A phenylalanine sits on a strand of RelE, an addiction module toxin from Fusobacterium, at a site otherwise made mostly of loops bearing lysines, glutamates and isoleucines. RelE is the target here, and the binder is a nanobody. All structures and binding outcomes below are computer predictions, not measurements.

Target sequence: MEIRYKNKRIRDICENEKKAIKKYNKIIAEKLIFSIEFLKNSKSLKDVADYNNFRLHELKYERKGQFAIDLGKTTGYRLIIEPVTVNKENEIISYESINIVEIMEVSNHYE

Starting binder: EVQLVESGGGLVQPGGSLRLSCAASGFTDDDDYYIGWVRRAPGKGEELVARLYIDDGETSYADSVKGRFTISADISKNTAYLQMNSLRVEDTAVYYCAKLMFLPGSNKYLVEYWGQGTLVTVSS

Predicted complex (target, then binder):
Amino acid sequence: MEIRYKNKRIRDICENEKKAIKKYNKIIAEKLIFSIEFLKNSKSLKDVADYNNFRLHELKYERKGQFAIDLGKTTGYRLIIEPVTVNKENEIISYESINIVEIMEVSNHYE
Amino acid sequence: EVQLVESGGGLVQPGGSLRLSCAASGFTDDDDYYIGWVRRAPGKGEELVARLYIDDGETSYADSVKGRFTISADISKNTAYLQMNSLRVEDTAVYYCAKLMFLPGSNKYLVEYWGQGTLVTVSS
Repeated sequence: MEIRYKNKRIRDICENEKKAIKKYNKIIAEKLIFSIEFLKNSKSLKDVADYNNFRLHELKYERKGQFAIDLGKTTGYRLIIEPVTVNKENEIISYESINIVEIMEVSNHYE
Repeated sequence: EVQLVESGGGLVQPGGSLRLSCAASGFTDDDDYYIGWVRRAPGKGEELVARLYIDDGETSYADSVKGRFTISADISKNTAYLQMNSLRVEDTAVYYCAKLMFLPGSNKYLVEYWGQGTLVTVSS
């Protein structure tokens, strides 16, 4: 699926393992790079939702409409993404129809 | 984990009434979500006929069913309902209970979880 980035800083971290290691650590960086490659190779958000290790779940309040992906079960780090929808015909959409996401941030806040 | 199980579908004559139930399980104490009823008729796309915001009880209906259908929930029983009155042949469809997430950026509802569906046939 197509990947967009909120800003250059997050793109640099997600696209460069050395920068990710410097920002976080080797474990988080490996999980992050894996997650980005998984997203790139997915047909839609359905593939992400079906991958149990990610524990894809919606966020609330100021992040309503965004989702979190676990970057390892025990790390406390999450990749925050937002679906981008281009079709405005139907009032409802499915995970299968979401083929563009924006990477918002990497967060260690589980609230 | 989240499961939605519909019941109450069947055969009914035009002008009749039917009540669909949706038993929900695996929900948390979070009430910031929608429950909706989506129908799929032969040769037609999916139509969101009714939705209910669990937090404040706000409802919305498709124009095709306004005044005839009523969505409700009994939170203590984790069950949502669709009361269908003055049924028409055009209401014939498979009806799905759905857990919905509102996406503010697109002003659309993502179907997070689908029920299995229950068939409603309106025929003489």

Residues are numbered sequentially along each chain, not by an antibody scheme, and substitutions are always in the binder.

At the start, the binder's CDR3 loop pairs its backbone with target E91 and I93 and lays L110 against that phenylalanine, target F67. In CDR1, binder D30 and D32 form salt bridges with target K60 and K64, respectively.

## Variant 1

Does D32Q+L110F improve, impair or maintain binding relative to the starting design?

Prediction: It likely impairs binding. Glutamine removes the charge that binder D32 offers target K64, while phenylalanine may crowd the place where L110 meets target F67, I93, S94 and Y95. Both reasons are inferences, since the variant cannot be reliably placed on RelE. The starting design stays.

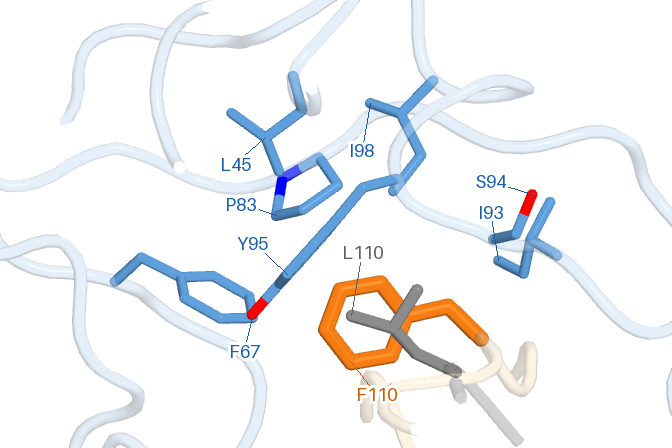
L110F beside target F67, I93 and Y95, with the old side chain gray, the new one orange and target residues blue. Here and below, any dashes link polar atoms that lie close in one sampled model; the description keeps to bonds found in a majority of the models.

## Variant 2

How does D32Y+V111M+E112F affect recognition of the target?

Prediction: Recognition suffers. Binder E112 lies near the like-charged target E58, so removing its charge looks attractive. However, the variant also gives up the D32 salt bridge and lengthens V111, which rests against target I92. No dependable complex emerges to separate these effects, and none of the substitutions is kept.

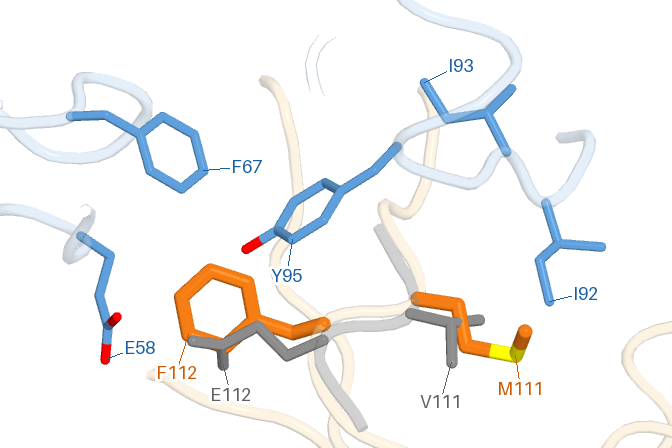
V111M and E112F with target E58, F67 and I92.

## Variant 3

What is the binding verdict on D56N+M101A?

Prediction: Favorable, with stronger binding expected. In CDR3, M101 touches target E58 and F67, whereas alanine reaches only E58. Position 56 in CDR2 makes no lasting contact before or after. Elsewhere, binder D32 gains hydrogen bonds with target K60 and Y61. A smaller residue at 101 may let the binder settle better, though neither substitution is tested alone. This becomes the best design so far.

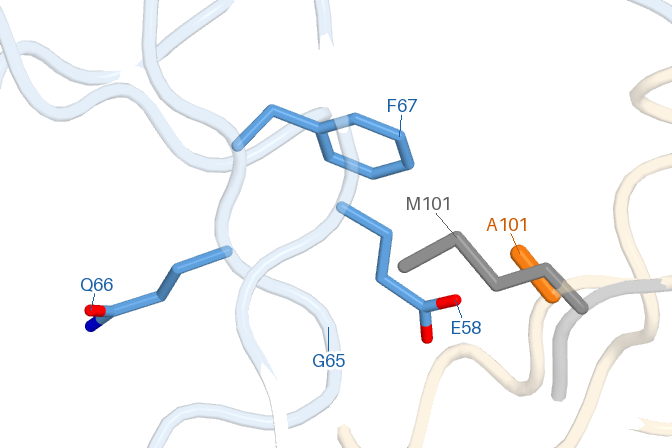
M101A near target E58 and F67.

## Variant 4

If F102Q+P104Q+K108Y were the only difference from the best design so far, would binding remain the same?

Prediction: No, it would fall sharply. Binder F102 and P104 lie against target K64, and K108 hydrogen-bonds to the backbone of target K88 and N90. Polar glutamines may cover the hydrocarbon stem of K64 poorly, but there is no trustworthy structure to check. The variant is dropped.

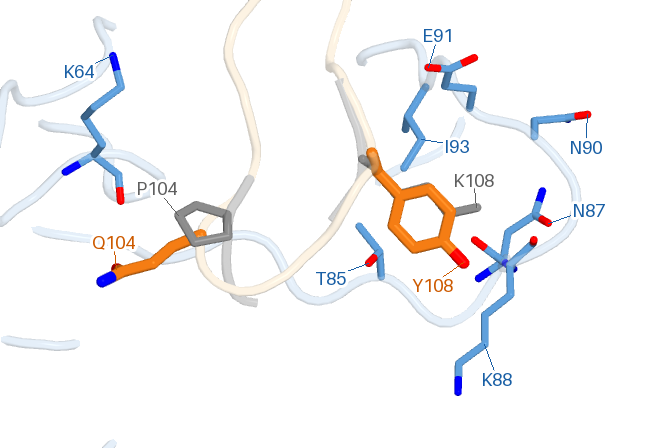
K108Y and P104Q with target K64, K88 and N90.

## Variant 5

If you tried D30E+S106T, what outcome would you anticipate?

Prediction: A decline in binding. Glutamate keeps the charge of binder D30 yet loses its salt bridge to target K60. Threonine at CDR3 position 106 touches target T85 without serine's hydrogen bond, and binder D32 loses hydrogen bonds to target K60 and Y61. Even conservative changes seem able to upset polar geometry. Neither is kept.

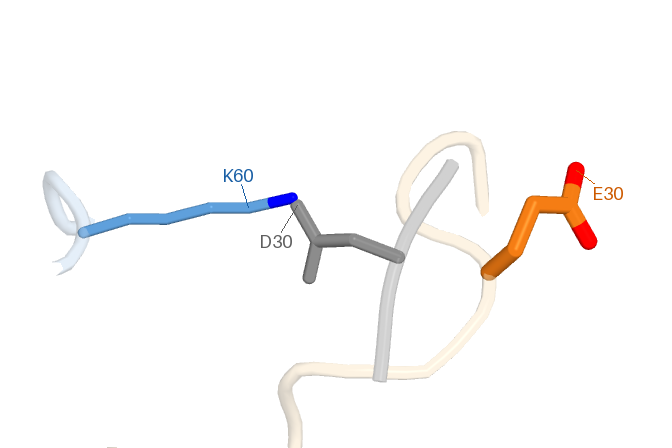
D30E with target K60.

## Variant 6

Would you estimate that K108F+Y109Q improves, impairs or maintains binding?

Prediction: It likely impairs binding severely. Phenylalanine cannot supply the hydrogen bonds that binder K108 donates to the target loop. Binder Y109 pairs with target E91 and I93 through its backbone, which glutamine could also do, so that contact alone explains little. The variant has no convincing bound arrangement and is set aside.

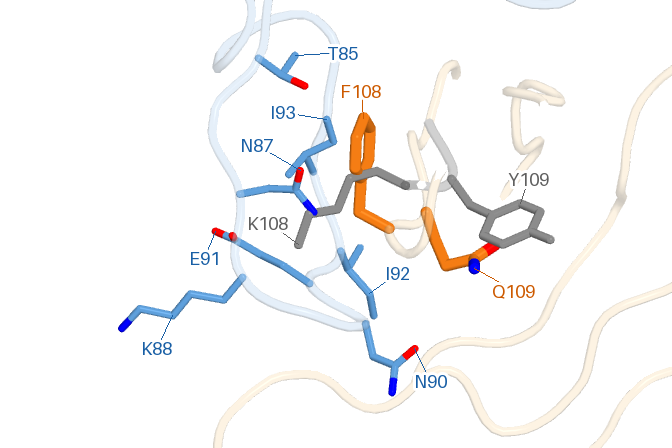
K108F and Y109Q along target N90, E91 and I93.

## Variant 7

What does D32R+S106T+L110I do to recognition of RelE?

Prediction: Recognition suffers greatly. Binder D32 nestles among target K60, Y61 and K64, where arginine would plausibly be repelled by the lysines. The other substitutions alter the residues facing target T85 and F67. Without a reliable complex the blame cannot be divided, and the design stays as it was.

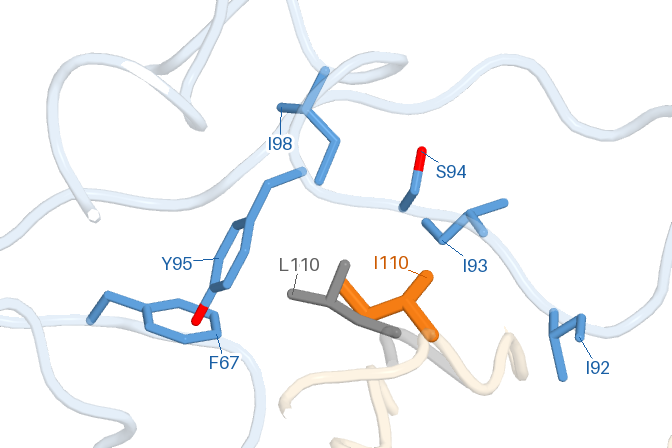
L110I near target F67, I93 and Y95, with the variant laid onto the earlier design's pose.

## Variant 8

What is the verdict on binding for D30Y+P104W+E112R?

Prediction: Very unfavorable, with much weaker binding. Arginine at binder position 112 could in principle attract target E58. Against that, tyrosine cannot form the D30 salt bridge with target K60, and tryptophan is far bulkier than the proline beside target K64. The variant's placement is uncertain, and it is discarded.

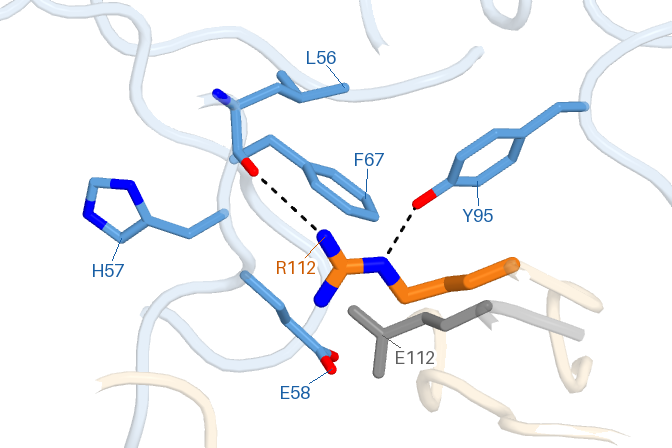
E112R near target H57, E58 and F67.

## Variant 9

With Y53I+Y109W as the only difference from the best design so far, would binding hold steady?

Prediction: No, it would drop steeply. In CDR2, Y53 hydrogen-bonds to target K64, which an isoleucine side chain cannot do. Tryptophan at 109 may also disturb the binder's backbone pairing with target E91 and I93. No credible complex is available to confirm either idea, and both tyrosines stay.

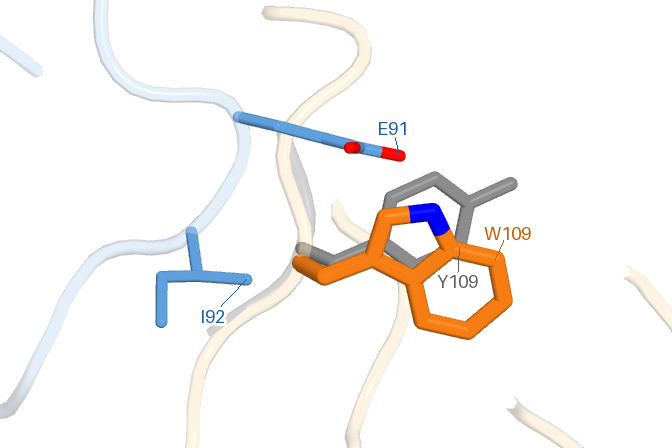
Y109W beside target E91 and I92.

## Variant 10

What would you expect for binding after F102H+L110I?

Prediction: A decline. Binder F102 rests on target K64, but histidine only grazes target E58 and G65. Isoleucine at 110 keeps most of leucine's neighbors, trading target S94 for P83. The hydrogen bonds from binder D32 to target Y61 and from binder S106 to target T85 also disappear, suggesting that the disturbance spreads. The pair is not retained.

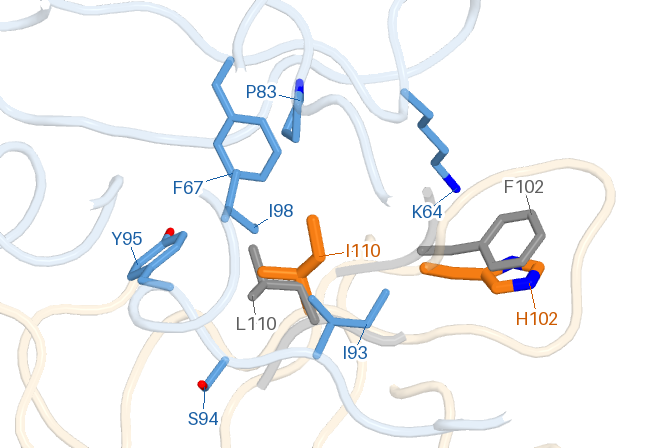
L110I and F102H with target K64, F67, P83 and Y95.

## Variant 11

Is F102L+L103W likely to improve, impair or maintain binding?

Prediction: It likely impairs binding badly. Binder L103 fits against target G65, F67 and I93, where tryptophan may be too large, and leucine at 102 removes the ring lying on target K64. Hydrophobicity alone seems insufficient, although no reliable structure shows why. The best design so far is unchanged.

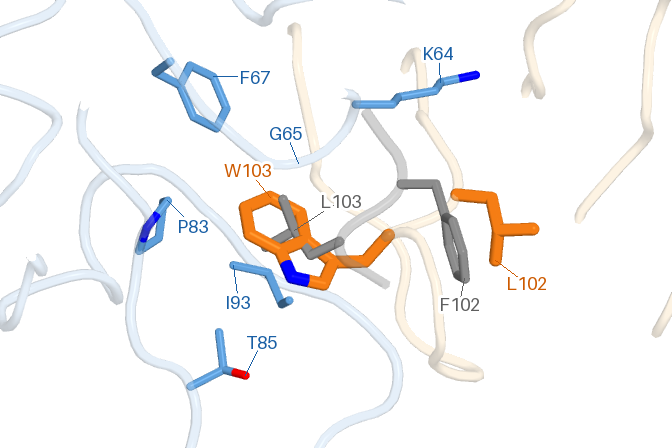
L103W and F102L with target K64, G65, F67 and I93.

## Variant 12

How well does the binder recognize RelE after K108N+V111Y?

Prediction: Recognition is much poorer. Asparagine may be too short to reach the target backbone that binder K108 engages. Binder V111 touches target I92 and pairs with the I93 backbone, an arrangement that bulky tyrosine could disrupt. The variant finds no well-defined position on the target and is left behind.

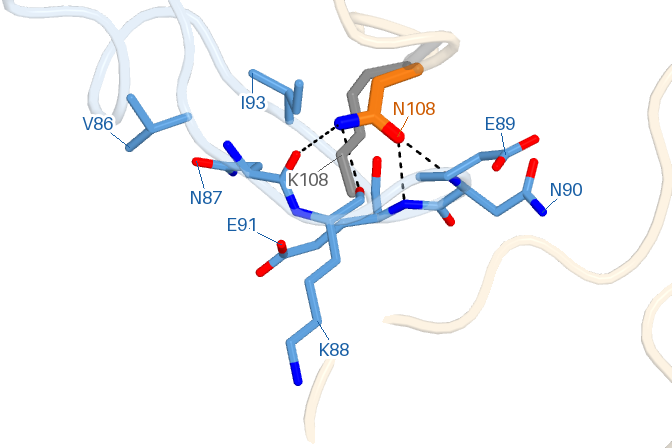
K108N beside target K88, N90 and E91.

## Variant 13

What binding verdict would you give L103I+P104A?

Prediction: Strongly unfavorable, with far weaker binding. Isoleucine moves the branch point of the binder side chain facing target F67 and I93. Alanine offers target K64 less surface than proline and frees the backbone. Either could reshape CDR3, but the complex is too uncertain to tell. Neither is carried forward.

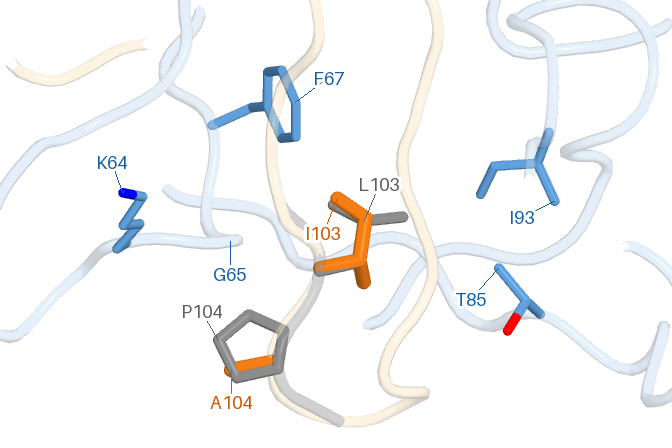
L103I and P104A with target K64, F67 and I93.

## Variant 14

If only P104R+Y109F+E112L were added to the best design so far, would binding stay the same?

Prediction: No, it would increase. Leucine at 112 replaces a like-charge encounter with packing against target E58 and F67. Binder R104 exchanges proline's contact with target K64 for hydrogen bonds to the backbone of target Y61 and E62, while F109 preserves the backbone pairing. Binder A101 loses touch with target E58, and S106 loses its hydrogen bond to target T85. Relief of repulsion is a plausible contributor, though it is not isolated. All three substitutions enter the best design so far.

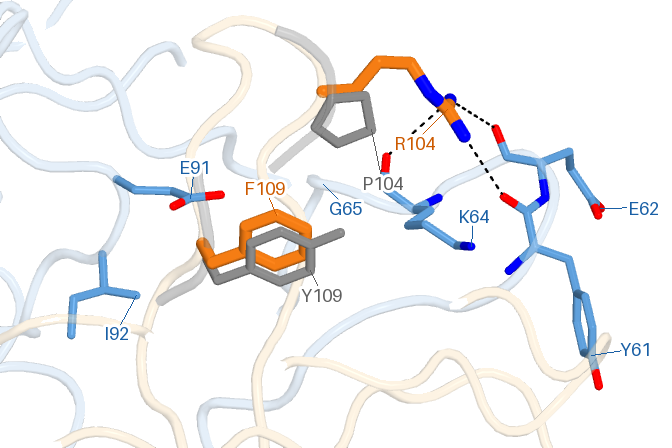
Y109F and P104R with target Y61, E62, K64 and E91.

## Variant 15

What would you anticipate from Y34R+L110V?

Prediction: A large decline in binding. Valine may be too short to fill the place of binder L110 among target F67, I93, Y95 and I98. In CDR1, Y34 only brushes target K64, but arginine would bring positive charge near it. With no dependable complex, both explanations remain tentative. The variant is rejected.

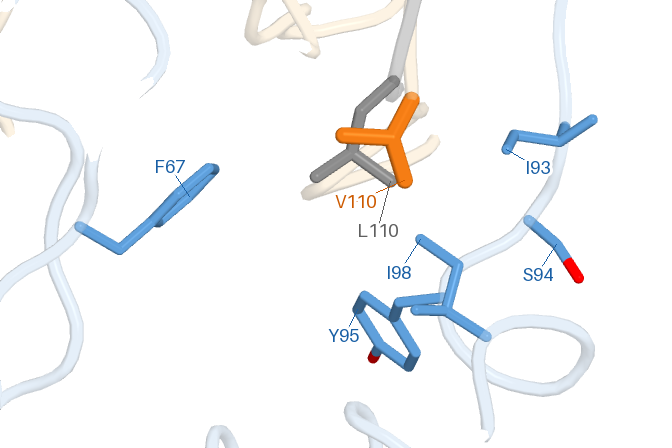
L110V among target F67, I93, Y95 and I98.

## Variant 16

Do you expect R104P+K108L to improve, impair or maintain binding?

Prediction: It likely improves binding. The restored proline gives up arginine's hydrogen bonds and again lies against target K64. Binder K108, by now bonded to the backbone of target N87 and N90, becomes a leucine resting on target E91 and I93. Binder S106 regains its hydrogen bond with target T85. Lysine's polar contacts therefore appear replaceable by suitable packing, at least alongside P104. This is now the best design so far.

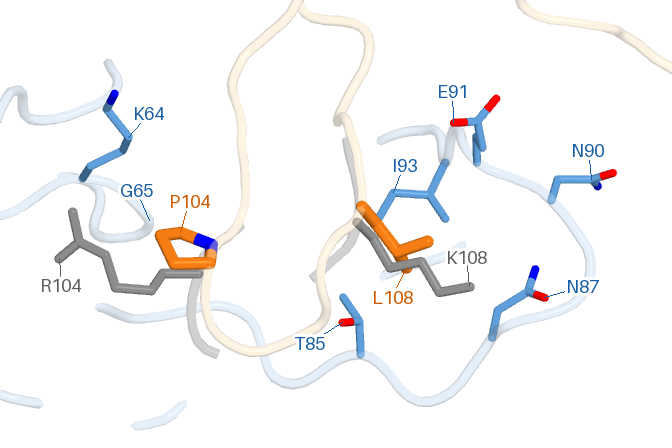
K108L and R104P with target K64, T85, E91 and I93.

## Variant 17

What effect does Y53Q+P104S have on recognition?

Prediction: Recognition suffers heavily. Binder Y53 hydrogen-bonds to target K64 and P104 presses against it, but their replacements hardly reach it. Binder F102 also loses its packing there, and D32 its packing on target Y61. The loss probably reflects a loosened hold around K64, and the variant is not kept.

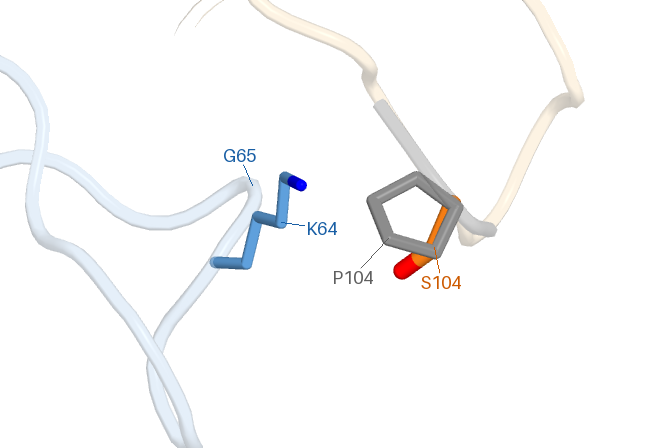
P104S beside target K64 and G65.

## Variant 18

Where does the binding verdict fall for D55G+P104R+S106T?

Prediction: Unfavorable, with weaker binding. Binder R104 touches target K64 and bonds to the E62 backbone, but T106 lacks the hydrogen bond to target T85, and glycine in CDR2 gives up a faint contact with target Y61. Binder Y53 and F102 lose their hold on K64, and binder K99 loses a salt bridge to target E58. These losses seem to outweigh the gains, so the design is unchanged.

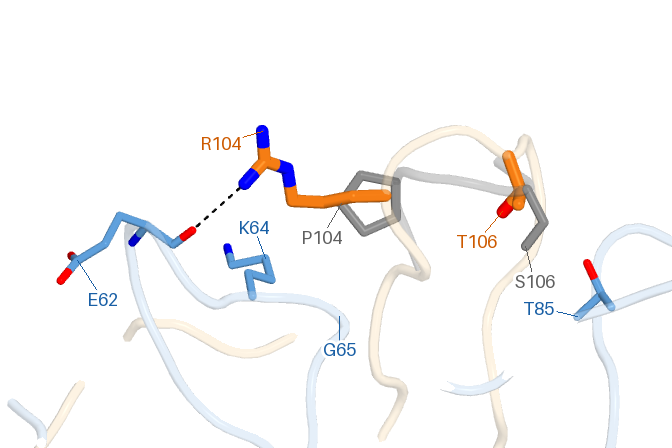
P104R and S106T with target E62, K64 and T85.

## Variant 19

Would binding remain the same if D32Q+L103G were the only change to the best design so far?

Prediction: No, it would decrease greatly. Binder Q32 still engages target K60 but loses Y61 and the K64 salt bridge. Glycine removes the side chain that meets target F67. The binder shifts, and although it picks up some packing elsewhere, its Y53 and K99 lose their bonds to target K64 and E58. Neither substitution is adopted.

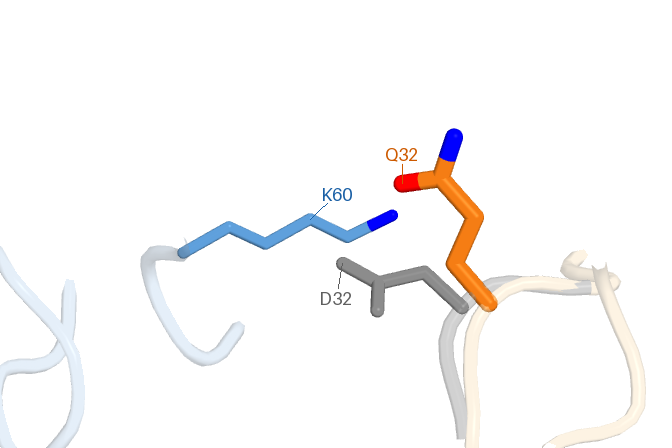
D32Q beside target K60, with the old binder laid onto the new pose.

## The best design

The overall best is variant 16, which differs from the start by D56N+M101A+K108L+Y109F+E112L. It is predicted to bind far better than the starting design, with moderate confidence in the modelled interface.

Final binder: EVQLVESGGGLVQPGGSLRLSCAASGFTDDDDYYIGWVRRAPGKGEELVARLYIDNGETSYADSVKGRFTISADISKNTAYLQMNSLRVEDTAVYYCAKLAFLPGSNLFLVLYWGQGTLVTVSS

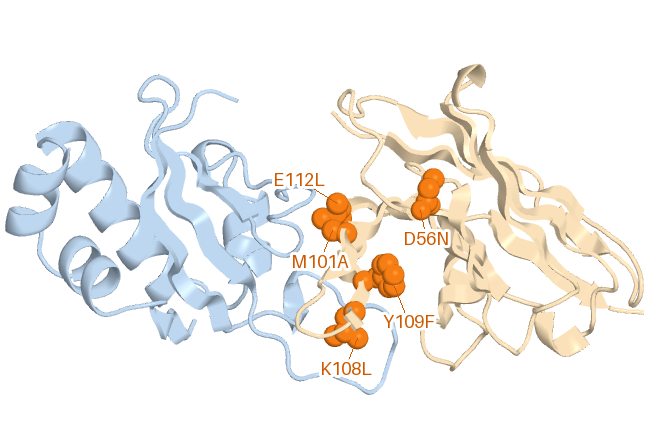
The whole final complex, with the target pale blue, the binder pale orange and side chains that differ from the start as orange spheres.

## What this target wants

The predictions favor a CDR3 whose backbone at 109 and 111 pairs with target E91 and I93, surrounded by well-fitted nonpolar side chains. Binder leucines at 103, 110 and 112 gather on target F67, L108 covers target I93, and V111 joins framework V38 and L48 on target I92. Alanine suffices at 101 and phenylalanine at 109.

Around this core, they favor complementary charges: binder D30 and D32 for target K60 and K64, and binder R51 and K99 for target E91 and E58. Target K64 also takes a hydrogen bond from binder Y53 and packing from F102 and P104, while serine at 106 suits target T85.

They disfavor replacing the aspartates at binder positions 30 and 32, resizing or rebranching L103 or L110, enlarging V111, and stripping contacts from target K64. Because every variant combines substitutions, these preferences are patterns across designs rather than isolated effects.